The binder, a nanobody (VHH), covered a surface formed by two helices and the neighbouring loops and strands of the [ribosomal protein bS18]-alanine N-acetyltransferase from a Nitrosomonadales bacterium. All structures and binding outcomes described here were computed, and none was measured.

Target sequence: MGDIEKIASIEANCHISPWTKKNFLDSMSSENTFQVLKNDELIIGYYVASFAADECELLNITIKRDSQGKGFGKIALDHLINYCLKRETLNLFLEVRSSNKNAILLYENKGFNEVGIRPNYYKTSNGKEDAILMALSL

Starting nanobody: QVQLVESGGGLVQAGGSLRLSCAASGFTDEILLMAWYRQAPGKEREWVAAIRTKSGSTKYADSVKGRFTISRDNAKNTVYLQMNSLKPEDTAVYYCYVHSGGGYWGQGTQVTVSA

In silico complex, binder last:
């Protein structure tokens, strides 16, 4: 909770269309789950997921740039999947930029399958790109 | 060391049956989910069926409902997939998946269904 300033800074550095502080605060005050990943007391990443009935949606998962490539995304995702399994969640959904090949590979390796596309959903520096919708059956 | 050992694949004529098994060993975390996936040549790997280890709840892809049954031997940490009324479109490599703190994949077993 008191780490919102650090989280907002990481978010701005990692994303083309970053969440605002208000978006993070709103997610904390709801029935969402908001988990912070720390290494030696330093924030290295976080995720936000929402739950409705038997469904979960991963809304944001972020690893600090200088901590990427070290398996922390896998750890954060595994933590969410474990949490979903303990809650009896039936499906976990997410949306990902079509250009984000590393995240797509991670999700595929965790058993997610593509279930749809939202054309021209995300902004890029010179236009728009598709969102790939992925689902994990639990 | 974690091991997933799949068996039971083979060649069968359409309408036939096969039973796959996957023996899980070496896990230190609680196994929460065991599942089967399959991948046909040139296609994306797809989920087939899953079983929750605590409740015993099962779930199936629409394409296999009524034909496939997932089950588990509690004493041996072994998951089975009974595949009945097999069709040529069921031809694929079948992979065991276990979620236990993290996700683990078996090496796959080939199922080939001839017309």
């Amino acid at each position: 909770m008191g780490d919102i300033e650090k989280i907002a800074s990481i978010e701005a550095n990692c994303h083309i269309s970053p969440w605002t502080k208000k978006n993070f605060l709103d997610s904390m005050s709801s029935e969402n789950t908001f988990q912070v990943l720390k290494n030696d007391e330093l924030i290295i990443g976080y995720y936000v997921a929402s739950f409705a009935a038997d469904e979960c949606e991963l809304l944001n998962i972020t690893i600090k740039r200088d901590s990427q490539g070290k398996g922390f995304g896998k750890i954060a995702l595994d933590h969410l999947i474990n949490y979903c399994l303990k809650r009896e969640t039936l499906n976990l959904f997410l949306e990902v930029r079509s250009s984000n090949k590393n995240a797509i590979l991670l999700y595929e390796n965790k058993g997610f399958n593509e279930v749809g596309i939202r054309p021209n959903y995300y902004k890029t520096s010179n236009g728009k790109e598709d969102a790939i919708l992925m689902a994990l059956s639990l | 060391q974690v091991q997933l050992v799949e068996s039971g694949g083979g060649l069968v004529q359409a309408g036939g049956s096969l039973r796959l098994s996957c023996a899980a060993s070496g896990f230190t975390d609680e196994i929460l989910l065991m599942a089967w996936y399959r991948q046909a040549p040139g296609k994306e790997r797809e989920w087939v069926a899953a079983i929750r280890t605590k409740s015993g709840s099962t779930k199936y892809a629409d394409s296999v409902k009524g034909r496939f049954t997932i089950s588990r031997d509690n004493a041996k940490n072994t998951v089975y997939l009974q595949m009945n009324s097999l069709k040529p479109e069921d031809t694929a490599v079948y992979y065991c998946y276990v979620h236990s703190g993290g996700g683990y994949w078996g090496q796959g077993t080939q199922v080939t269904v001839s017309a």

Residues were numbered sequentially along each chain, without an antibody numbering scheme. Initially, binder L32, L33, R52 and H99 gathered around target L85, while framework residues Y37, R45, W47 and W105 met target E108, N109, G111, N113 and S137. Each mutant was built from and compared with the best design so far, termed the parent. All replacements were in the binder.

## Mutant 1: G102S

G102, in CDR3, only grazed target D78 and K110. Carrying G102S, the binder was predicted to bind better, and it became the parent. The serine hydrogen-bonded to target K74, D78 and K110, suggesting that a small hydroxyl group suited this charged helical patch.

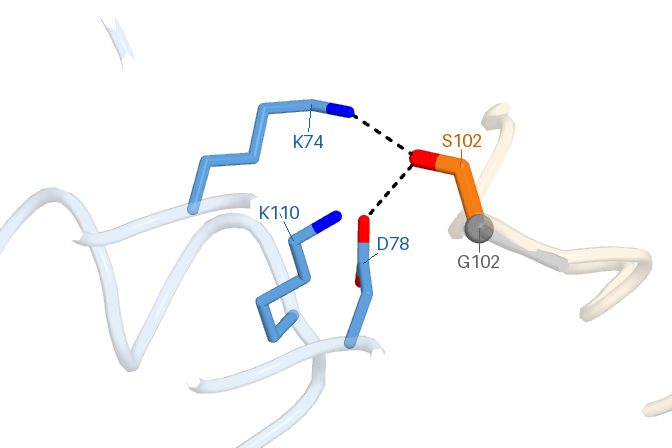
G102S beside target K74, D78 and K110, with the old side chain gray, the new one orange and target residues blue. The close-ups each come from a single predicted structure, whose polar contacts are dashed; only those that persist from model to model count as bonds in the text.

## Mutant 2: S102H

S102H replaced the serine that bonded to target K74, D78 and K110. The model suggested lower affinity than before, and serine was kept. Histidine bonded only to D78, and binder Y97 lost its packing against target K110. The ring was probably too large for the site.

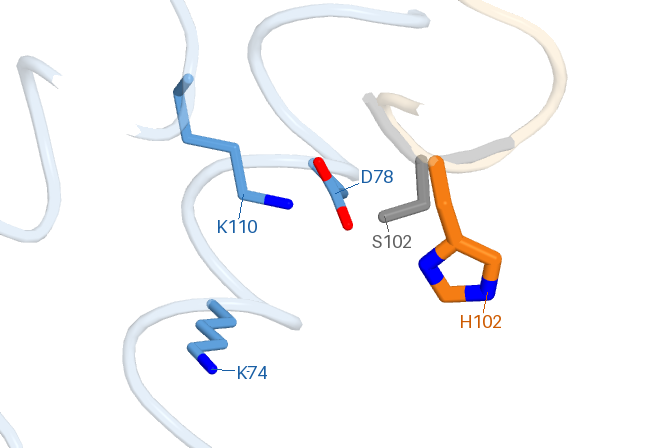
S102H with target K74, D78 and K110.

## Mutant 3: H99V

H99, in CDR3, lay against target I81 and L85 and hydrogen-bonded to N82. H99V was predicted to benefit binding and was carried forward. Valine retained only the L85 contact. A nonpolar side chain may have suited that leucine, but the contacts alone did not explain the gain.

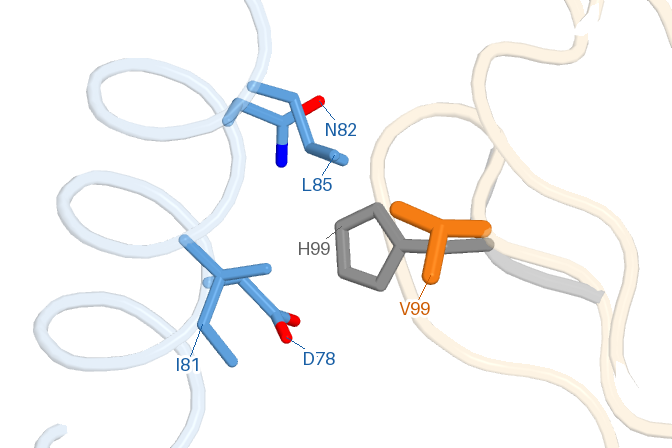
H99V with target D78, I81, N82 and L85.

## Mutant 4: G101H/S102H

In the parent's CDR3, the G101 backbone bonded to target N82, and S102 to target D78 and K110. With G101H/S102H installed, the nanobody was expected to be a far inferior binder and was set aside. It could not be placed reliably on the target. Crowding was plausible, although this mutant did not separate the two replacements.

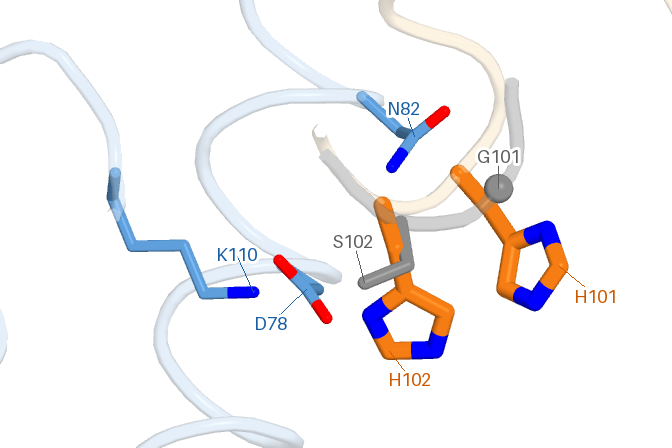
G101H/S102H laid onto the parent's pose, with target D78, N82 and K110.

## Mutant 5: R52G

R52, in CDR2, hydrogen-bonded to the backbone of target L85 and T89 and rested against L85 and E88. Carrying R52G, the binder was severely impaired in predicted binding, so arginine stayed. No dependable bound arrangement emerged, perhaps because glycine removed an anchor at the end of the target helix.

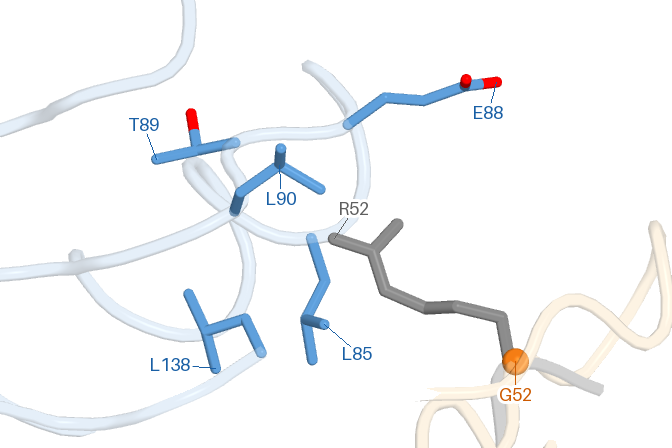
R52G laid onto the parent's pose, with target L85, E88, T89, L90 and L138.

## Mutant 6: S102H

S102H was tested alone again, now alongside V99, replacing a serine bonded to target D78 and K110. The model suggested much lower affinity, and the parent was retained. The mutant's placement was too uncertain to assign contacts. This histidine could thus have accounted for the loss in mutant 4, leaving the effect of G101H unknown.

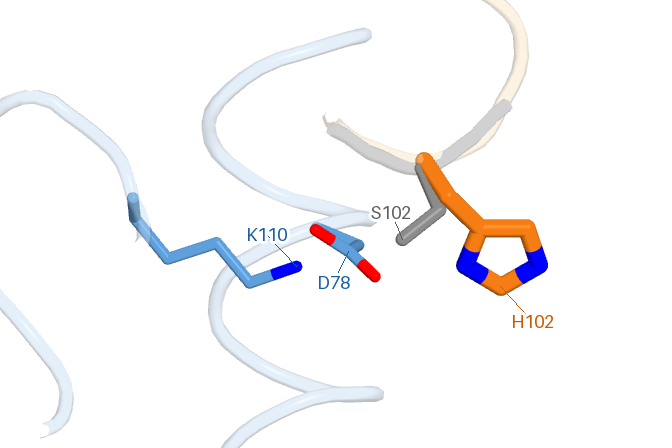
S102H with target D78 and K110.

## Mutant 7: K59R

K59, in CDR2, hydrogen-bonded to target N91 and the L90 backbone. K59R was judged likely to benefit binding and was adopted. Arginine kept both bonds, packed against L90 and also bonded to the backbone of target L138, while binder R52 lost its packing with target E88. The broad guanidinium group, with its several donors, probably bridged these segments better than lysine's single amine.

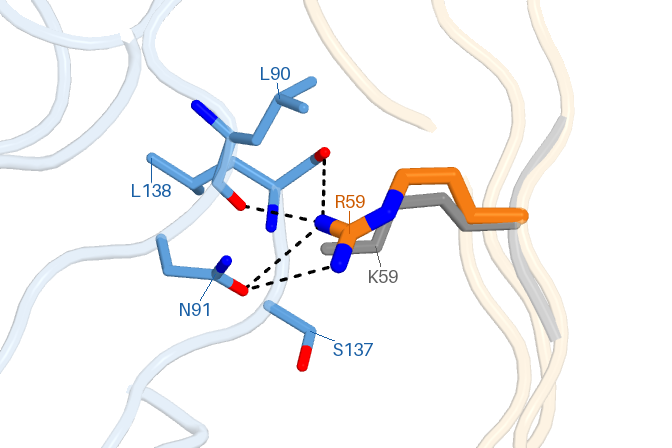
K59R with target L90, N91, S137 and L138.

## Mutant 8: R52P

R52 still lay against target L85 and bonded to the L85 and T89 backbone. With R52P installed, the nanobody was predicted to be a much poorer binder and was discarded. Its position on the target was unresolved. Proline cannot donate such hydrogen bonds and may also have distorted CDR2.

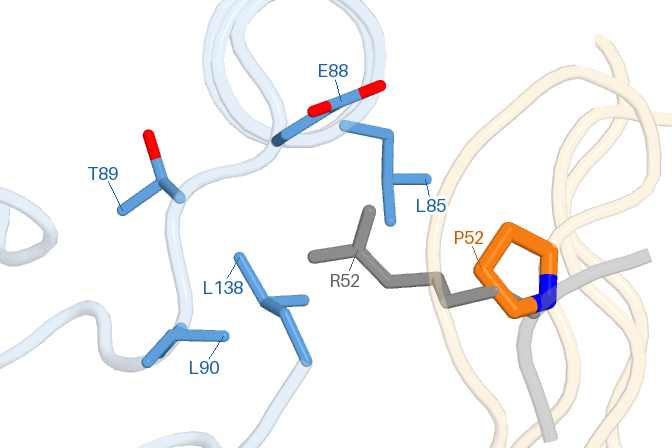
R52P with target L85, E88, T89, L90 and L138.

## Mutant 9: S102G

S102 bonded to target K74, D78 and K110 in this parent. Carrying the reversion S102G, the binder was essentially unchanged in predicted binding, and serine remained. Glycine merely brushed D78 and K110. The serine's bonds apparently mattered less once V99 and R59 were present, for reasons the contacts did not reveal.

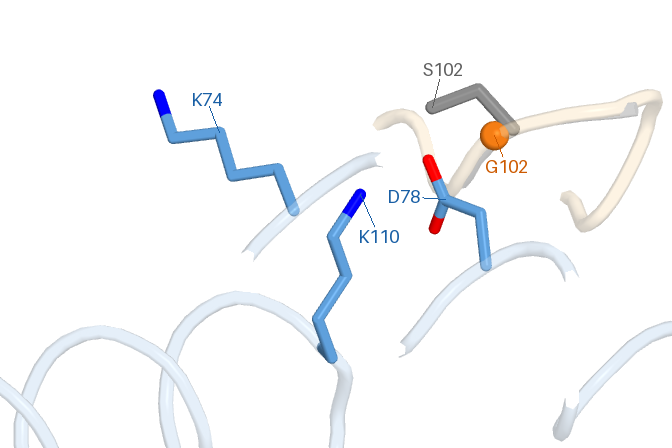
S102G with target K74, D78 and K110.

## Mutant 10: S102R

S102R put a long cationic residue where serine bonded to target K74, D78 and K110. Modelled affinity was lower than before, and the replacement was dropped. Arginine made only glancing contact with target D78, N82 and K110. Its size and the two nearby lysines may have outweighed any attraction to D78.

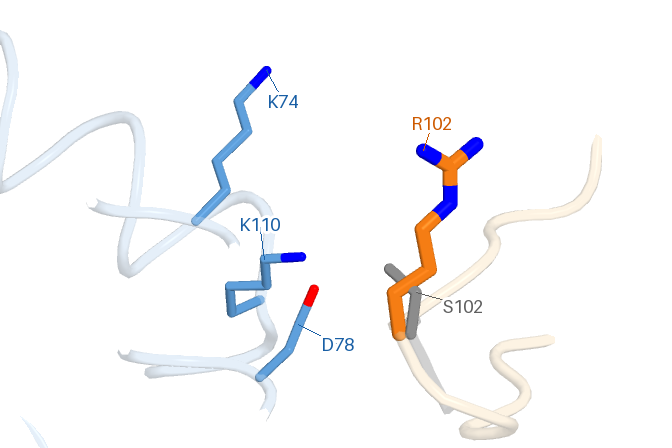
S102R with target K74, D78 and K110.

## Mutant 11: Y97L/G101W

In CDR3, Y97 hydrogen-bonded to the backbone of target K110, and the G101 backbone to target N82. Y97L/G101W was predicted to be detrimental to binding and was not kept. Leucine scarcely reached K110, whereas tryptophan preserved the backbone bond and lay against target H79 and N82. Either the missing tyrosine hydroxyl or the loss of a flexible glycine could have been responsible.

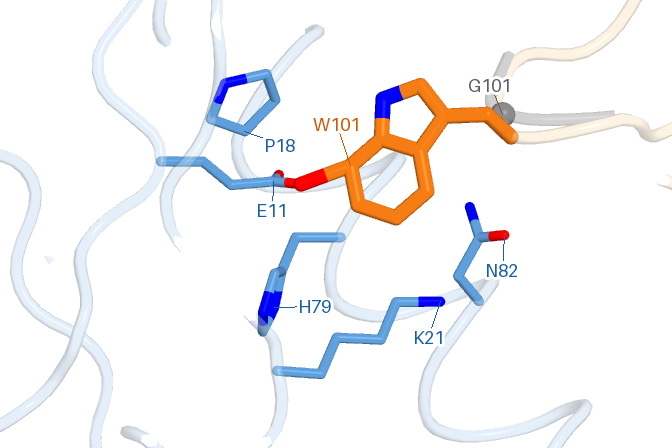
G101W, with the parent laid onto the mutant's pose, near target E11, P18, K21, H79 and N82.

## Mutant 12: S102T/G103S

S102 bonded to target K74, D78 and K110, while its CDR3 neighbour G103 skimmed the latter two. With S102T/G103S installed, the nanobody was expected to be a superior binder and became the parent. Threonine kept the bonds, and S103 lightly touched target D78, N109 and K110. Binder Y97 gained packing against target K110, and binder E44 was no longer close to the like-charged target E108. The pair may have stiffened the loop, but neither replacement could be credited alone.

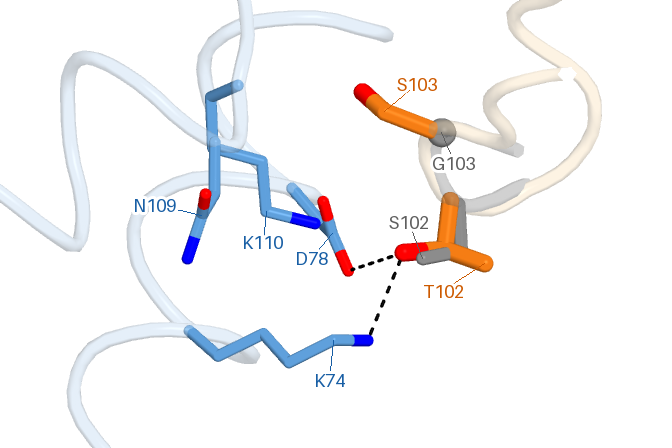
S102T/G103S with target K74, D78, N109 and K110.

## Mutant 13: V99I

V99 rested on target L85. Carrying V99I, the binder was about equal to the parent in computed binding, so valine stayed. Isoleucine also reached target I81, but the extra nonpolar contact seemed to add little.

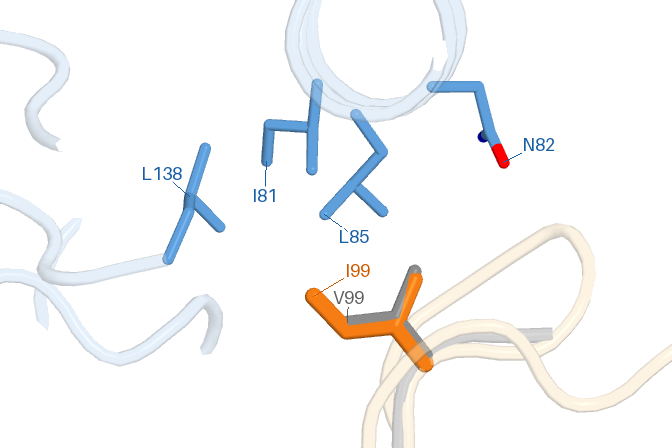
V99I with target I81, N82, L85 and L138.

## Mutant 14: R52K

R52 bonded to the backbone of target L85 and T89 and lay against L85 and L138. The model suggested that R52K left affinity roughly where it was, and arginine was retained. Lysine kept the T89 bond and L138 packing and formed a salt bridge with target E88, which may have offset the lost L85 contacts.

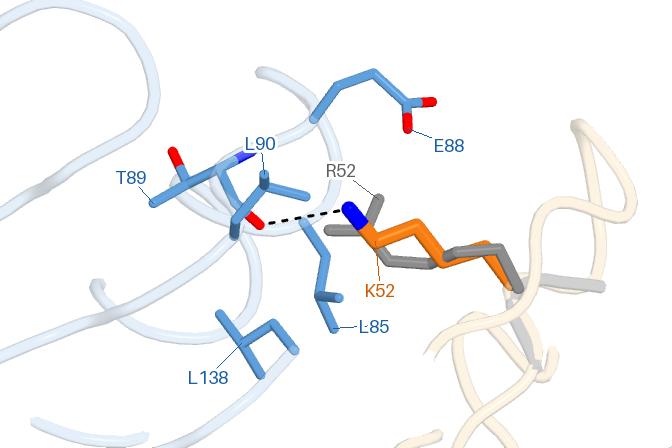
R52K with target L85, E88, T89, L90 and L138.

## Mutant 15: V99Q/G101L

V99 contacted target L85, and the G101 backbone bonded to target N82. V99Q/G101L was predicted to harm binding and was rejected. Glutamine bonded to target D78 and N82 and packed against I81 and L85, while L101 kept the backbone bond. The binder's S100 backbone and S103 gained bonds to target N82 and K110, respectively. These added contacts did not explain the loss; burying a polar amide or replacing the glycine may have carried a cost.

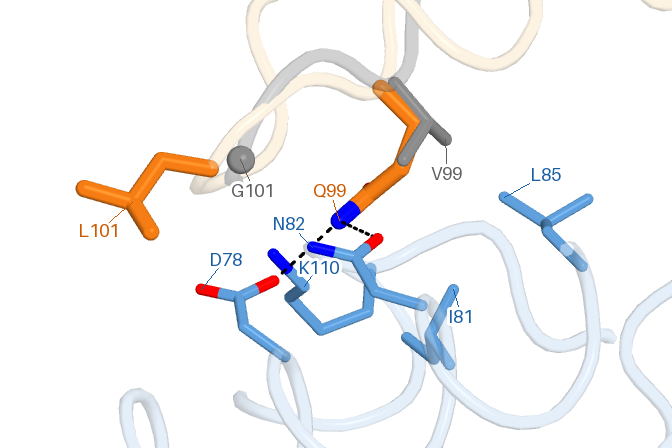
V99Q/G101L with target D78, I81, N82, L85 and K110.

## Mutant 16: V99W

V99W greatly enlarged the side chain resting on target L85. With it installed, the nanobody was expected to be a roughly equivalent binder, and the parent stood. Tryptophan spread across target D78, I81, N82, L85 and K110 and hydrogen-bonded to N82, while binder S103 gained a bond to the backbone of target N109. The position appeared to accept bulk without profiting from it.

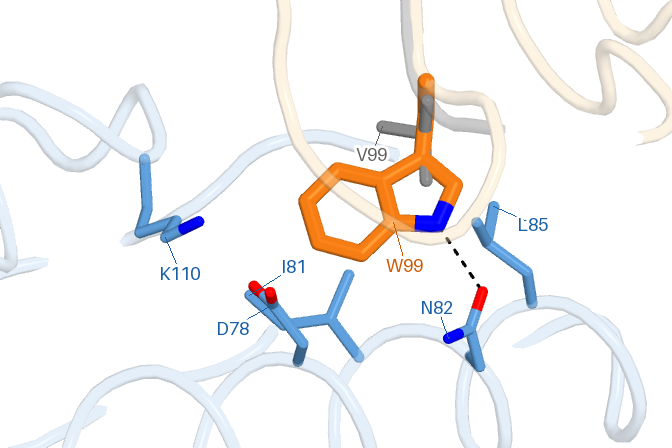
V99W with target D78, I81, N82, L85 and K110.

## Resulting design and target preferences

The best design overall was mutant 12, which carried K59R/H99V/G102T/G103S relative to the starting nanobody. It was predicted to bind far better than the start, with a confidently modelled interface.

Final sequence: QVQLVESGGGLVQAGGSLRLSCAASGFTDEILLMAWYRQAPGKEREWVAAIRTKSGSTRYADSVKGRFTISRDNAKNTVYLQMNSLKPEDTAVYYCYVVSGTSYWGQGTQVTVSA

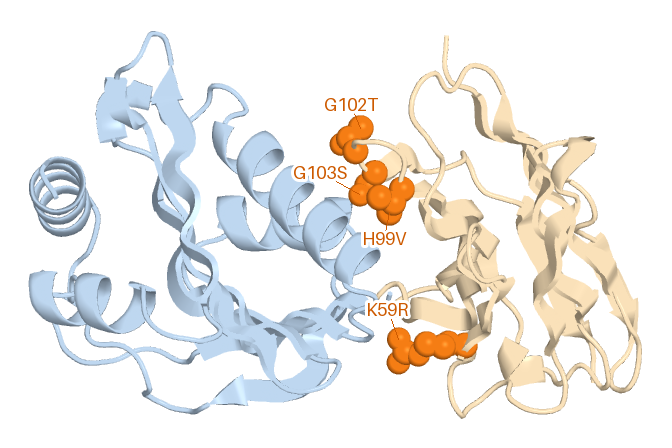
The whole final complex, with the target pale blue, the binder pale orange and side chains that differ from the start as orange spheres.

In CDR2, the predictions favored long, cationic hydrogen-bond donors facing the target backbone: arginine or lysine at binder position 52, near target T89, and arginine at 59, reaching target L90, N91 and L138. Target L85 was covered by binder L32, L33, R52 and a hydrophobic residue at 99, where valine sufficed and isoleucine or tryptophan did about as well. The binder's aromatic Y37, Y97 and W105 bonded to the backbone of target N109 to G111, although none was tested alone.

At the charged patch of target K74, D78 and K110, the predictions favored a small residue at binder position 102, with threonine paired with S103 faring best. They disfavored histidine or arginine at 102 and glycine or proline at 52. Every mutant with a bulky residue in place of binder G101 also lost predicted affinity, but each carried a second replacement, so the case for keeping that glycine was only suggestive.